User: An aspartate in a loop, close to a pair of helical leucines, marks the site on our target, a bacterial glutaredoxin domain-containing protein.

Target sequence: MHMTGYKKIAVVTRLEIGCRISETDGLEIGMADIPIVYTLTVCPACDLLRETWRREGVDYEERRVDQSQDTLDEALDYGDSVPIILYPDGKVEIGFQGKTG

Starting nanobody: EVQLVESGGRLVRTGGSLRLSCAASGYTYSDYNDGWFRQAPGKEREVVAAISSSGSITWYADSVKGRFTISRDNAKNTVYLQMNSLKPEDTAVYYCARLLRDSGGYVLSGLSLYWGQGTQVTVSS

Here is the predicted structure of the unmutated complex.
């Protein structure tokens, strides 16, 4: 079973136009499946995640629950505290380094 | 029942400066954070800057760091956005928002988000 989600992000379809991408089957080219993180904009635990993952070079998609009700509703399906991390393999983690809020 | 009224948006030239104000009214038992958001035509609304009720924690979008400053005057219940070195891409409707949180912290099911009506900022070349 291959769990190579990071190669299938349709949203970035044209970004992988280099020669190496043209040499592979379309399913193995230039898409990434990266963590999704639900956060609040003013949130110390979220800031810890932002700074740590920026320093380590970890790509992720941030979804701010204070930006829209739809995003807040999405986050509530997974938990009631931020940050909420959705990993590509389906794992859900509440908090970062043992901290929420 | 928080009410937010933005003011100060206008036309300015590239390189200019502008200060937006957000006057808040209404009674609040809860802690809260305030923020400035903006929406340009054809784009999704994005967060620009945010500040805690005490003023001790701030956050800025990368696109505005070093140019914009969020601040607050709690005696006037007012939040400000000082915008310097303005660029045409800063053109947008700017919205003030207040996020109320219960005293128990960051429980998502207890959040209340309030928005102002917006103020237009236009930056011309």

How do they meet?

Reply: None of these binders has been made or assayed, so structures and outcomes alike are computed. Numbering runs sequentially along each chain, without an antibody scheme. The binder's CDR3 hydrogen-bonds to target Asp80 and covers target Leu72 and Leu76. CDR1 and CDR2 face target Thr41 and Val42, while the framework meets target Arg64 and Gln67. Each round alters the parent, the best binder so far.

User: What does Ser109Asn do in CDR3?

Reply: The modelled interaction gets weaker, so the parent stays. Ser109 hydrogen-bonds to target Asp80 through both backbone and side chain. The asparagine variant cannot be placed reliably, leaving the cause unclear.

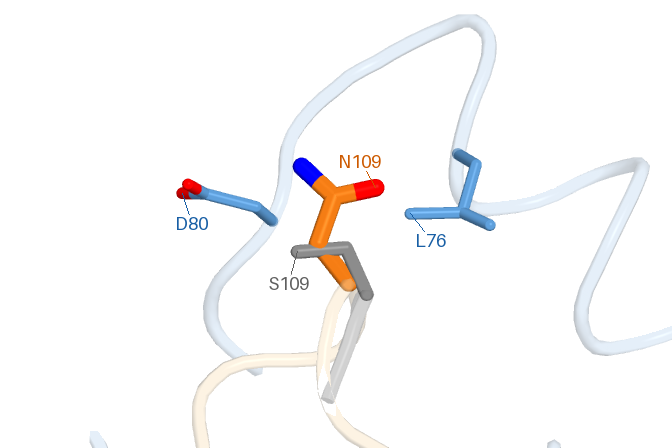
Ser109Asn near target Leu76 and Asp80, with the old side chain gray, the new one orange and target residues blue. Dashes in these pictures mark polar contacts in a single prediction; the description keeps to bonds found in a majority of the models.

User: And Val107Arg, in the same loop?

Reply: This strengthens the modelled interaction and becomes the parent. Valine only grazes target Asp80, whereas arginine lies against it and forms a salt bridge. Pairing opposite charges probably outweighs the contacts that binder Tyr106 loses with target Leu40 and Cys43.

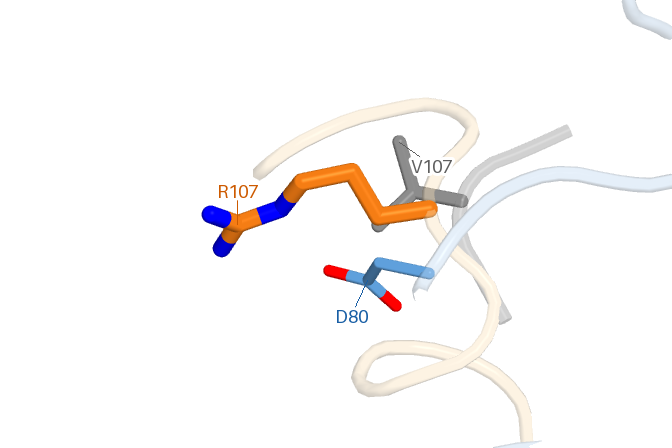
Val107Arg beside target Asp80.

User: What about Ser109Thr?

Reply: The predicted interaction weakens, and serine stays. Threonine keeps both hydrogen bonds to target Asp80, so these don't explain the result. Elsewhere, binder Tyr106 gains packing, while binder Leu113 and Trp115 lose touch with target Ser68 and Gln67, respectively.

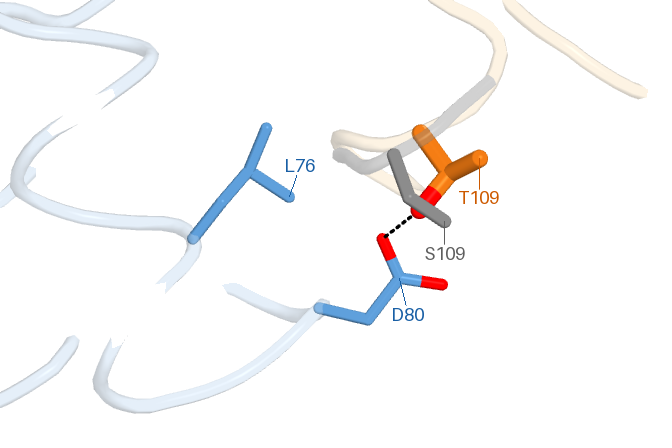
Ser109Thr near target Leu76 and Asp80.

User: How does Asn33Tyr + Ile57Thr + Arg101Phe fare, with a substitution in each CDR?

Reply: The modelled interaction gets stronger, and all three carry forward. Asn33 touches only target Val42. Tyrosine also packs against target Leu40 and Asp66, and hydrogen-bonds to the target's Asp66 and Thr41 backbone. Phe101 reaches target Leu40 where arginine has no lasting contact, while Thr57 gives up isoleucine's contact with target Val42. Aromatic rings plausibly suit this nonpolar loop, but this round cannot divide the credit.

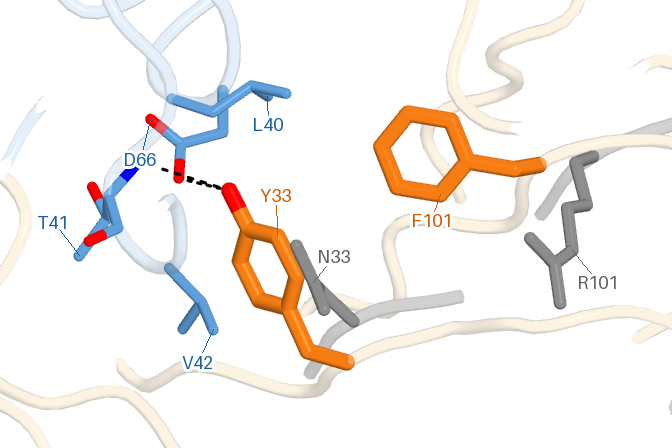
Asn33Tyr + Arg101Phe with target Leu40, Thr41, Val42 and Asp66.

User: What happens with Ser109Tyr?

Reply: Predicted strength is essentially unchanged, and the parent is kept. The side-chain hydrogen bond to target Asp80 disappears while the backbone one remains, suggesting that serine's hydroxyl is dispensable.

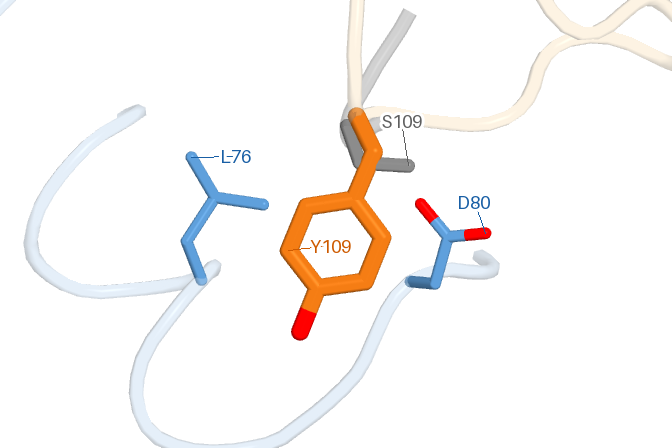
Ser109Tyr near target Leu76 and Asp80.

User: And Leu108Asn, next door?

Reply: The modelled interaction becomes much weaker, so leucine stays. Leu108 nestles among target Leu40, Leu72, Leu76 and Val82, with its backbone hydrogen-bonded to target Asp80. The variant has no dependable pose, but a polar amide is probably a poor match for that hydrophobic pocket.

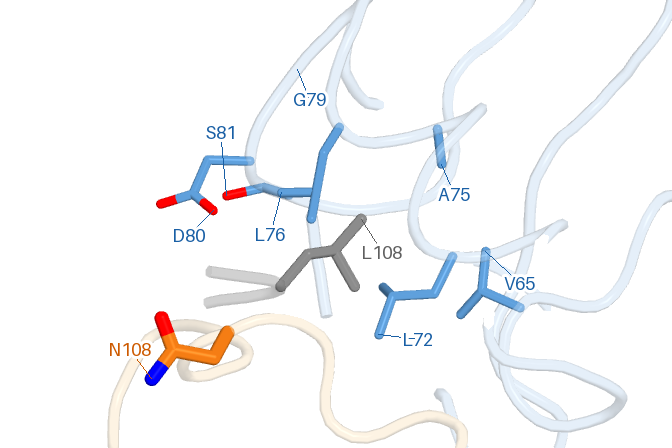
Leu108Asn laid onto the parent's pose, with target residues including Leu72, Leu76 and Asp80.

User: What comes of Leu99Arg + Leu111Met + Leu113Gly in CDR3?

Reply: A far weaker modelled interaction, and none is kept. Both Leu99 and Leu113 rest against target Asp66, and neither replacement holds a contact. Met111 extends beyond target Leu72 to target Leu40, Val65 and Asp66, but the binder shifts. Its Tyr33 loses the hydrogen bond to target Thr41, and its framework Phe37 leaves target Asp66 and Gln67. The leucines may help seat the binder, though their effects are not separated here.

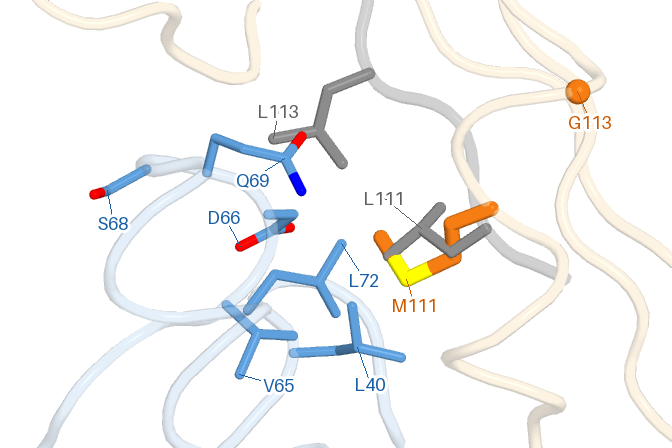
Leu111Met + Leu113Gly with target Leu40, Val65, Asp66, Ser68, Gln69 and Leu72.

User: How about Tyr33Val + Leu99Ile + Leu111Phe?

Reply: The predicted interaction weakens sharply, leaving the parent in place. The original residues together touch target Leu40, Thr41, Val42, Asp66 and Leu72. No trustworthy pose shows what replaces those contacts, although valine's side chain cannot hydrogen-bond as tyrosine's does.

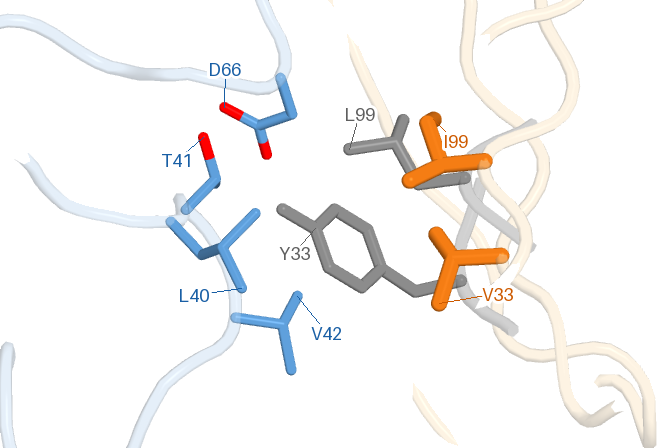
Tyr33Val + Leu99Ile with target Leu40, Thr41, Val42 and Asp66.

User: What does Tyr33Pro do?

Reply: It makes the modelled interaction much weaker and is dropped. Proline still touches target Val42, but loses the packing against target Leu40 and Asp66 and both hydrogen bonds. It probably lacks the necessary reach, and it has no hydroxyl.

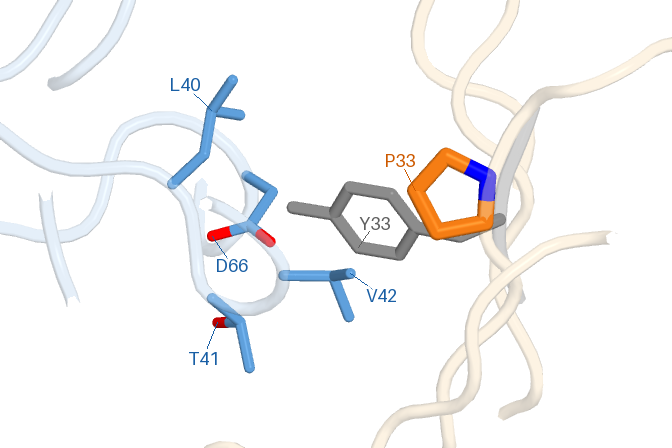
Tyr33Pro with target Leu40, Thr41, Val42 and Asp66.

User: And Tyr33Ser + Leu99Arg + Ser109His?

Reply: Again the predicted interaction is far weaker, and the parent stands. These substitutions replace residues contacting the target's Leu40 loop, Asp66 and Asp80 all at once. The variant's placement is uncertain, and no single change can take the blame.

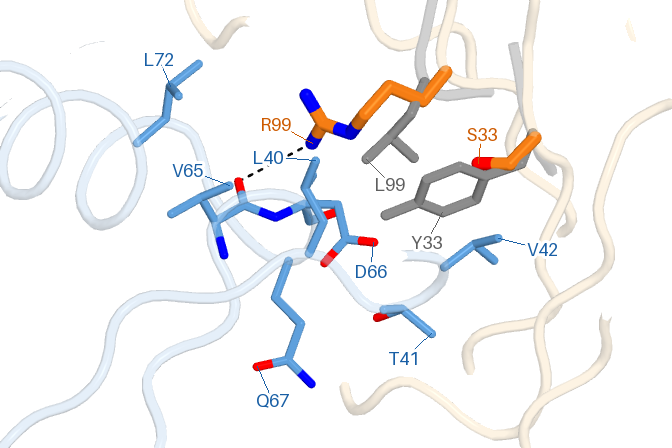
Tyr33Ser + Leu99Arg with target residues including Leu40, Thr41, Val42 and Asp66.

User: What does Ser109Thr do on the present parent?

Reply: The modelled interaction holds about level, and serine is retained. Threonine again preserves both hydrogen bonds to target Asp80. Its earlier cost may depend on the surrounding sequence.

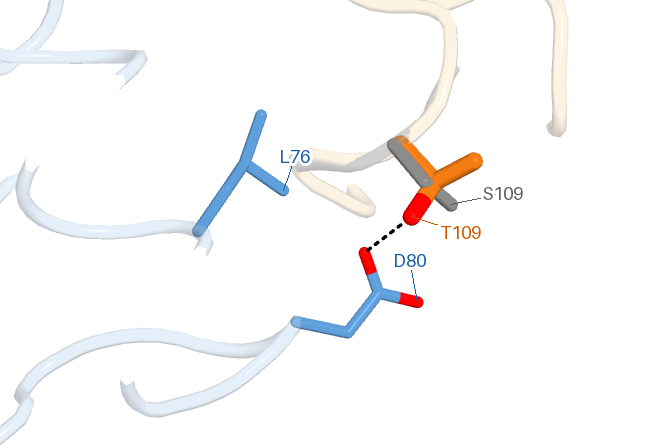
Ser109Thr beside target Leu76 and Asp80.

User: And Tyr33Val by itself?

Reply: The modelled interaction gets much weaker, so tyrosine remains. Valine merely brushes target Val42, losing the contacts with target Leu40, Thr41 and Asp66. As with proline, a small nonpolar side chain seems unable to span the gap that tyrosine bridges.

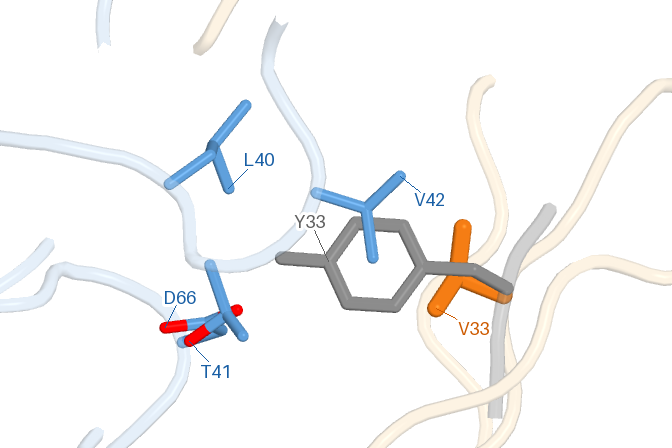
Tyr33Val with target Leu40, Thr41, Val42 and Asp66.

User: What about Tyr29Ser, also in CDR1?

Reply: The predicted interaction grows stronger, making this the parent. Neither residue keeps contact with the target, and binder Val47 loses a backbone hydrogen bond to target Gln67, so the contacts don't explain the gain.

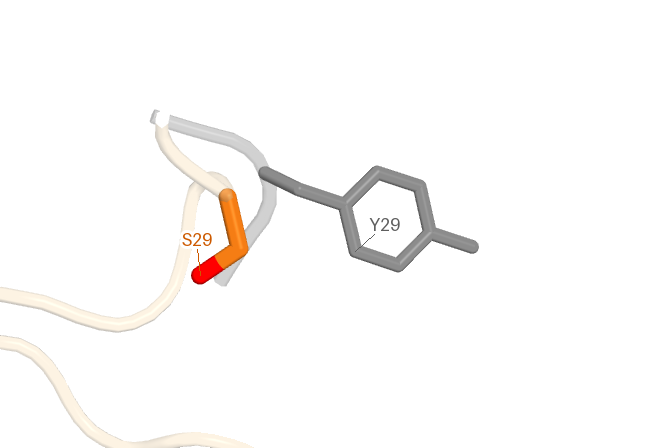
Tyr29Ser, with no target residue close enough to draw.

User: How does Ser52Thr fare in CDR2?

Reply: It gives a stronger modelled interaction and carries forward. Serine has no persistent contact, while threonine just reaches target Val42. The added methyl group may help, but so light a touch is thin evidence.

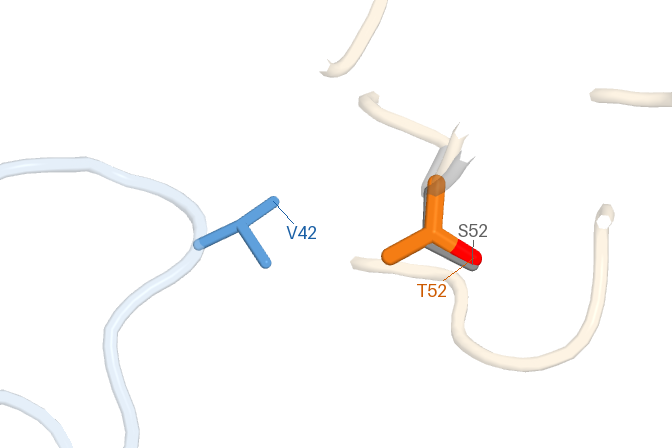
Ser52Thr beside target Val42.

User: What follows from Phe101Arg + Asp102Lys + Arg107Lys in CDR3?

Reply: The modelled interaction weakens greatly, and the set is discarded. Position 101 trades packing against target Leu40 for a glancing contact with target Val42. Lys107 still touches target Asp80 but, despite its charge, forms no salt bridge. Position 102 engages the target in neither form. Both losses could matter, as could the added positive charge.

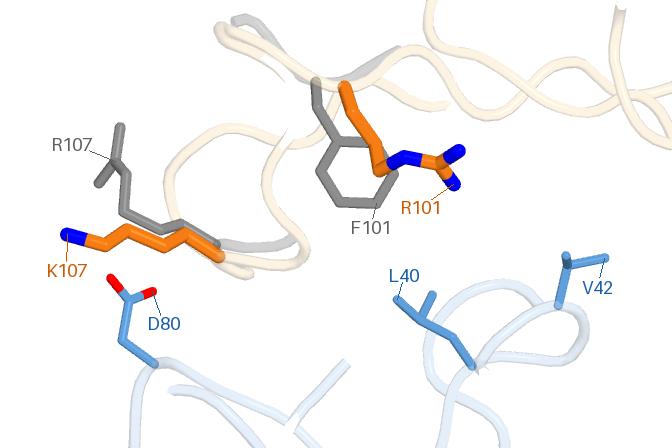
Arg107Lys + Phe101Arg with target Leu40, Val42 and Asp80.

User: And Leu111Met alone?

Reply: The predicted interaction gets weaker, so leucine is kept. Methionine retains the contact with target Leu72 and adds target Leu40 and Val65. Touching more residues need not mean fitting better, and its flexible chain may cost more to hold still.

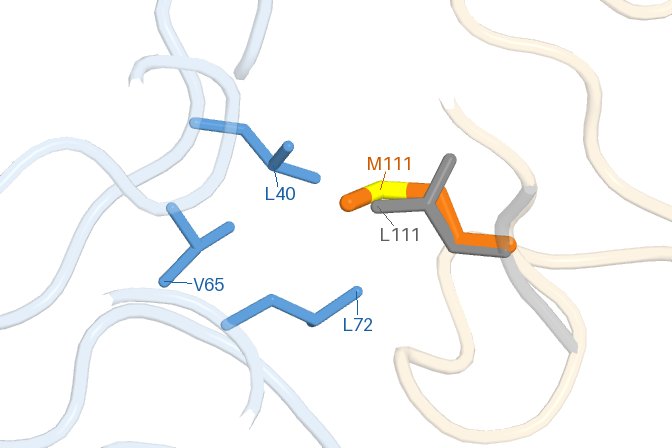
Leu111Met with target Leu40, Val65 and Leu72.

User: What does Leu113Asn do?

Reply: It leaves the modelled interaction far weaker and is not adopted. In this parent, Leu113 lies against target Ser68 and Leu72. Asparagine holds neither, and binder Trp115 loses target Gln67. A nonpolar side chain here probably helps anchor the end of CDR3.

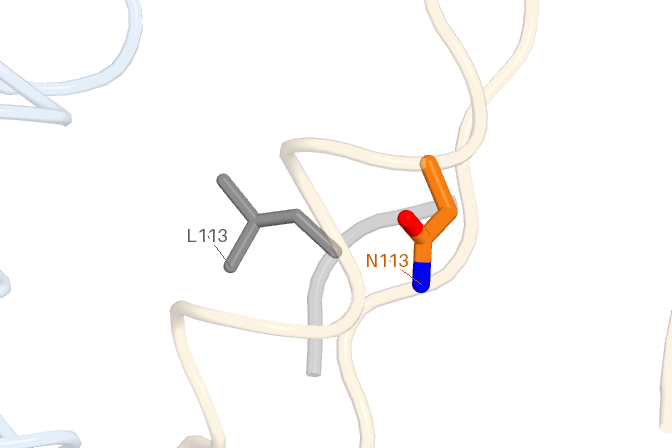
Leu113Asn, with the old binder laid onto the new pose and no target residue close enough to draw.

User: How about Ser29Tyr + Arg107Tyr + Ser112Lys?

Reply: The modelled interaction is weaker, and the parent stays. Tyr107 touches target Asp80 but cannot form arginine's salt bridge, while positions 29 and 112 make no stable contact before or after. Binder Phe101 and Tyr106 also lose target Leu40, though binder Tyr32 gains a hydrogen bond to the target's Val42 backbone. Losing the charge pair and undoing Tyr29Ser may both contribute.

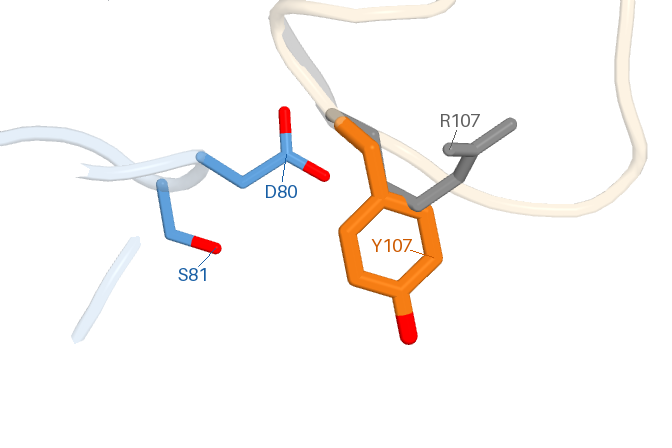
Arg107Tyr with target Asp80 and Ser81.

User: Which design comes out best overall?

Reply: The one carrying Tyr29Ser + Asn33Tyr + Ser52Thr + Ile57Thr + Arg101Phe + Val107Arg, whose predicted interaction is far stronger than the starting nanobody's.

Final sequence: EVQLVESGGRLVRTGGSLRLSCAASGYTSSDYYDGWFRQAPGKEREVVAAITSSGSTTWYADSVKGRFTISRDNAKNTVYLQMNSLKPEDTAVYYCARLLFDSGGYRLSGLSLYWGQGTQVTVSS

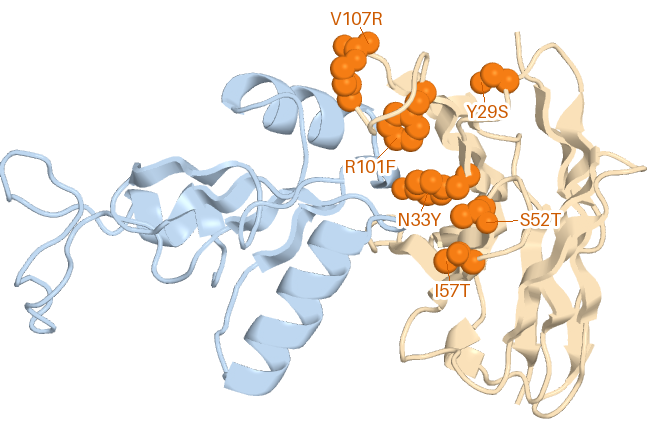
The whole final complex, with the target pale blue, the binder pale orange and side chains that differ from the start as orange spheres.

User: So what does this target want from a binder?

Reply: The predictions favor tyrosine at binder position 33, bridging the target's Thr41 backbone and Asp66, and arginine at 107, paired with target Asp80. They favor leucines at binder positions 108, 111 and 113 around target Leu72. Binder Phe101 against target Leu40 and binder Leu99 against target Asp66 also look useful, though neither is changed alone. Binder Ser29 and Thr52 help for less evident reasons, and nothing tried at 109 improves on serine.

They argue against small side chains at binder position 33, asparagine at 108, 109 or 113, methionine at 111, and combinations that give up the salt bridge to target Asp80.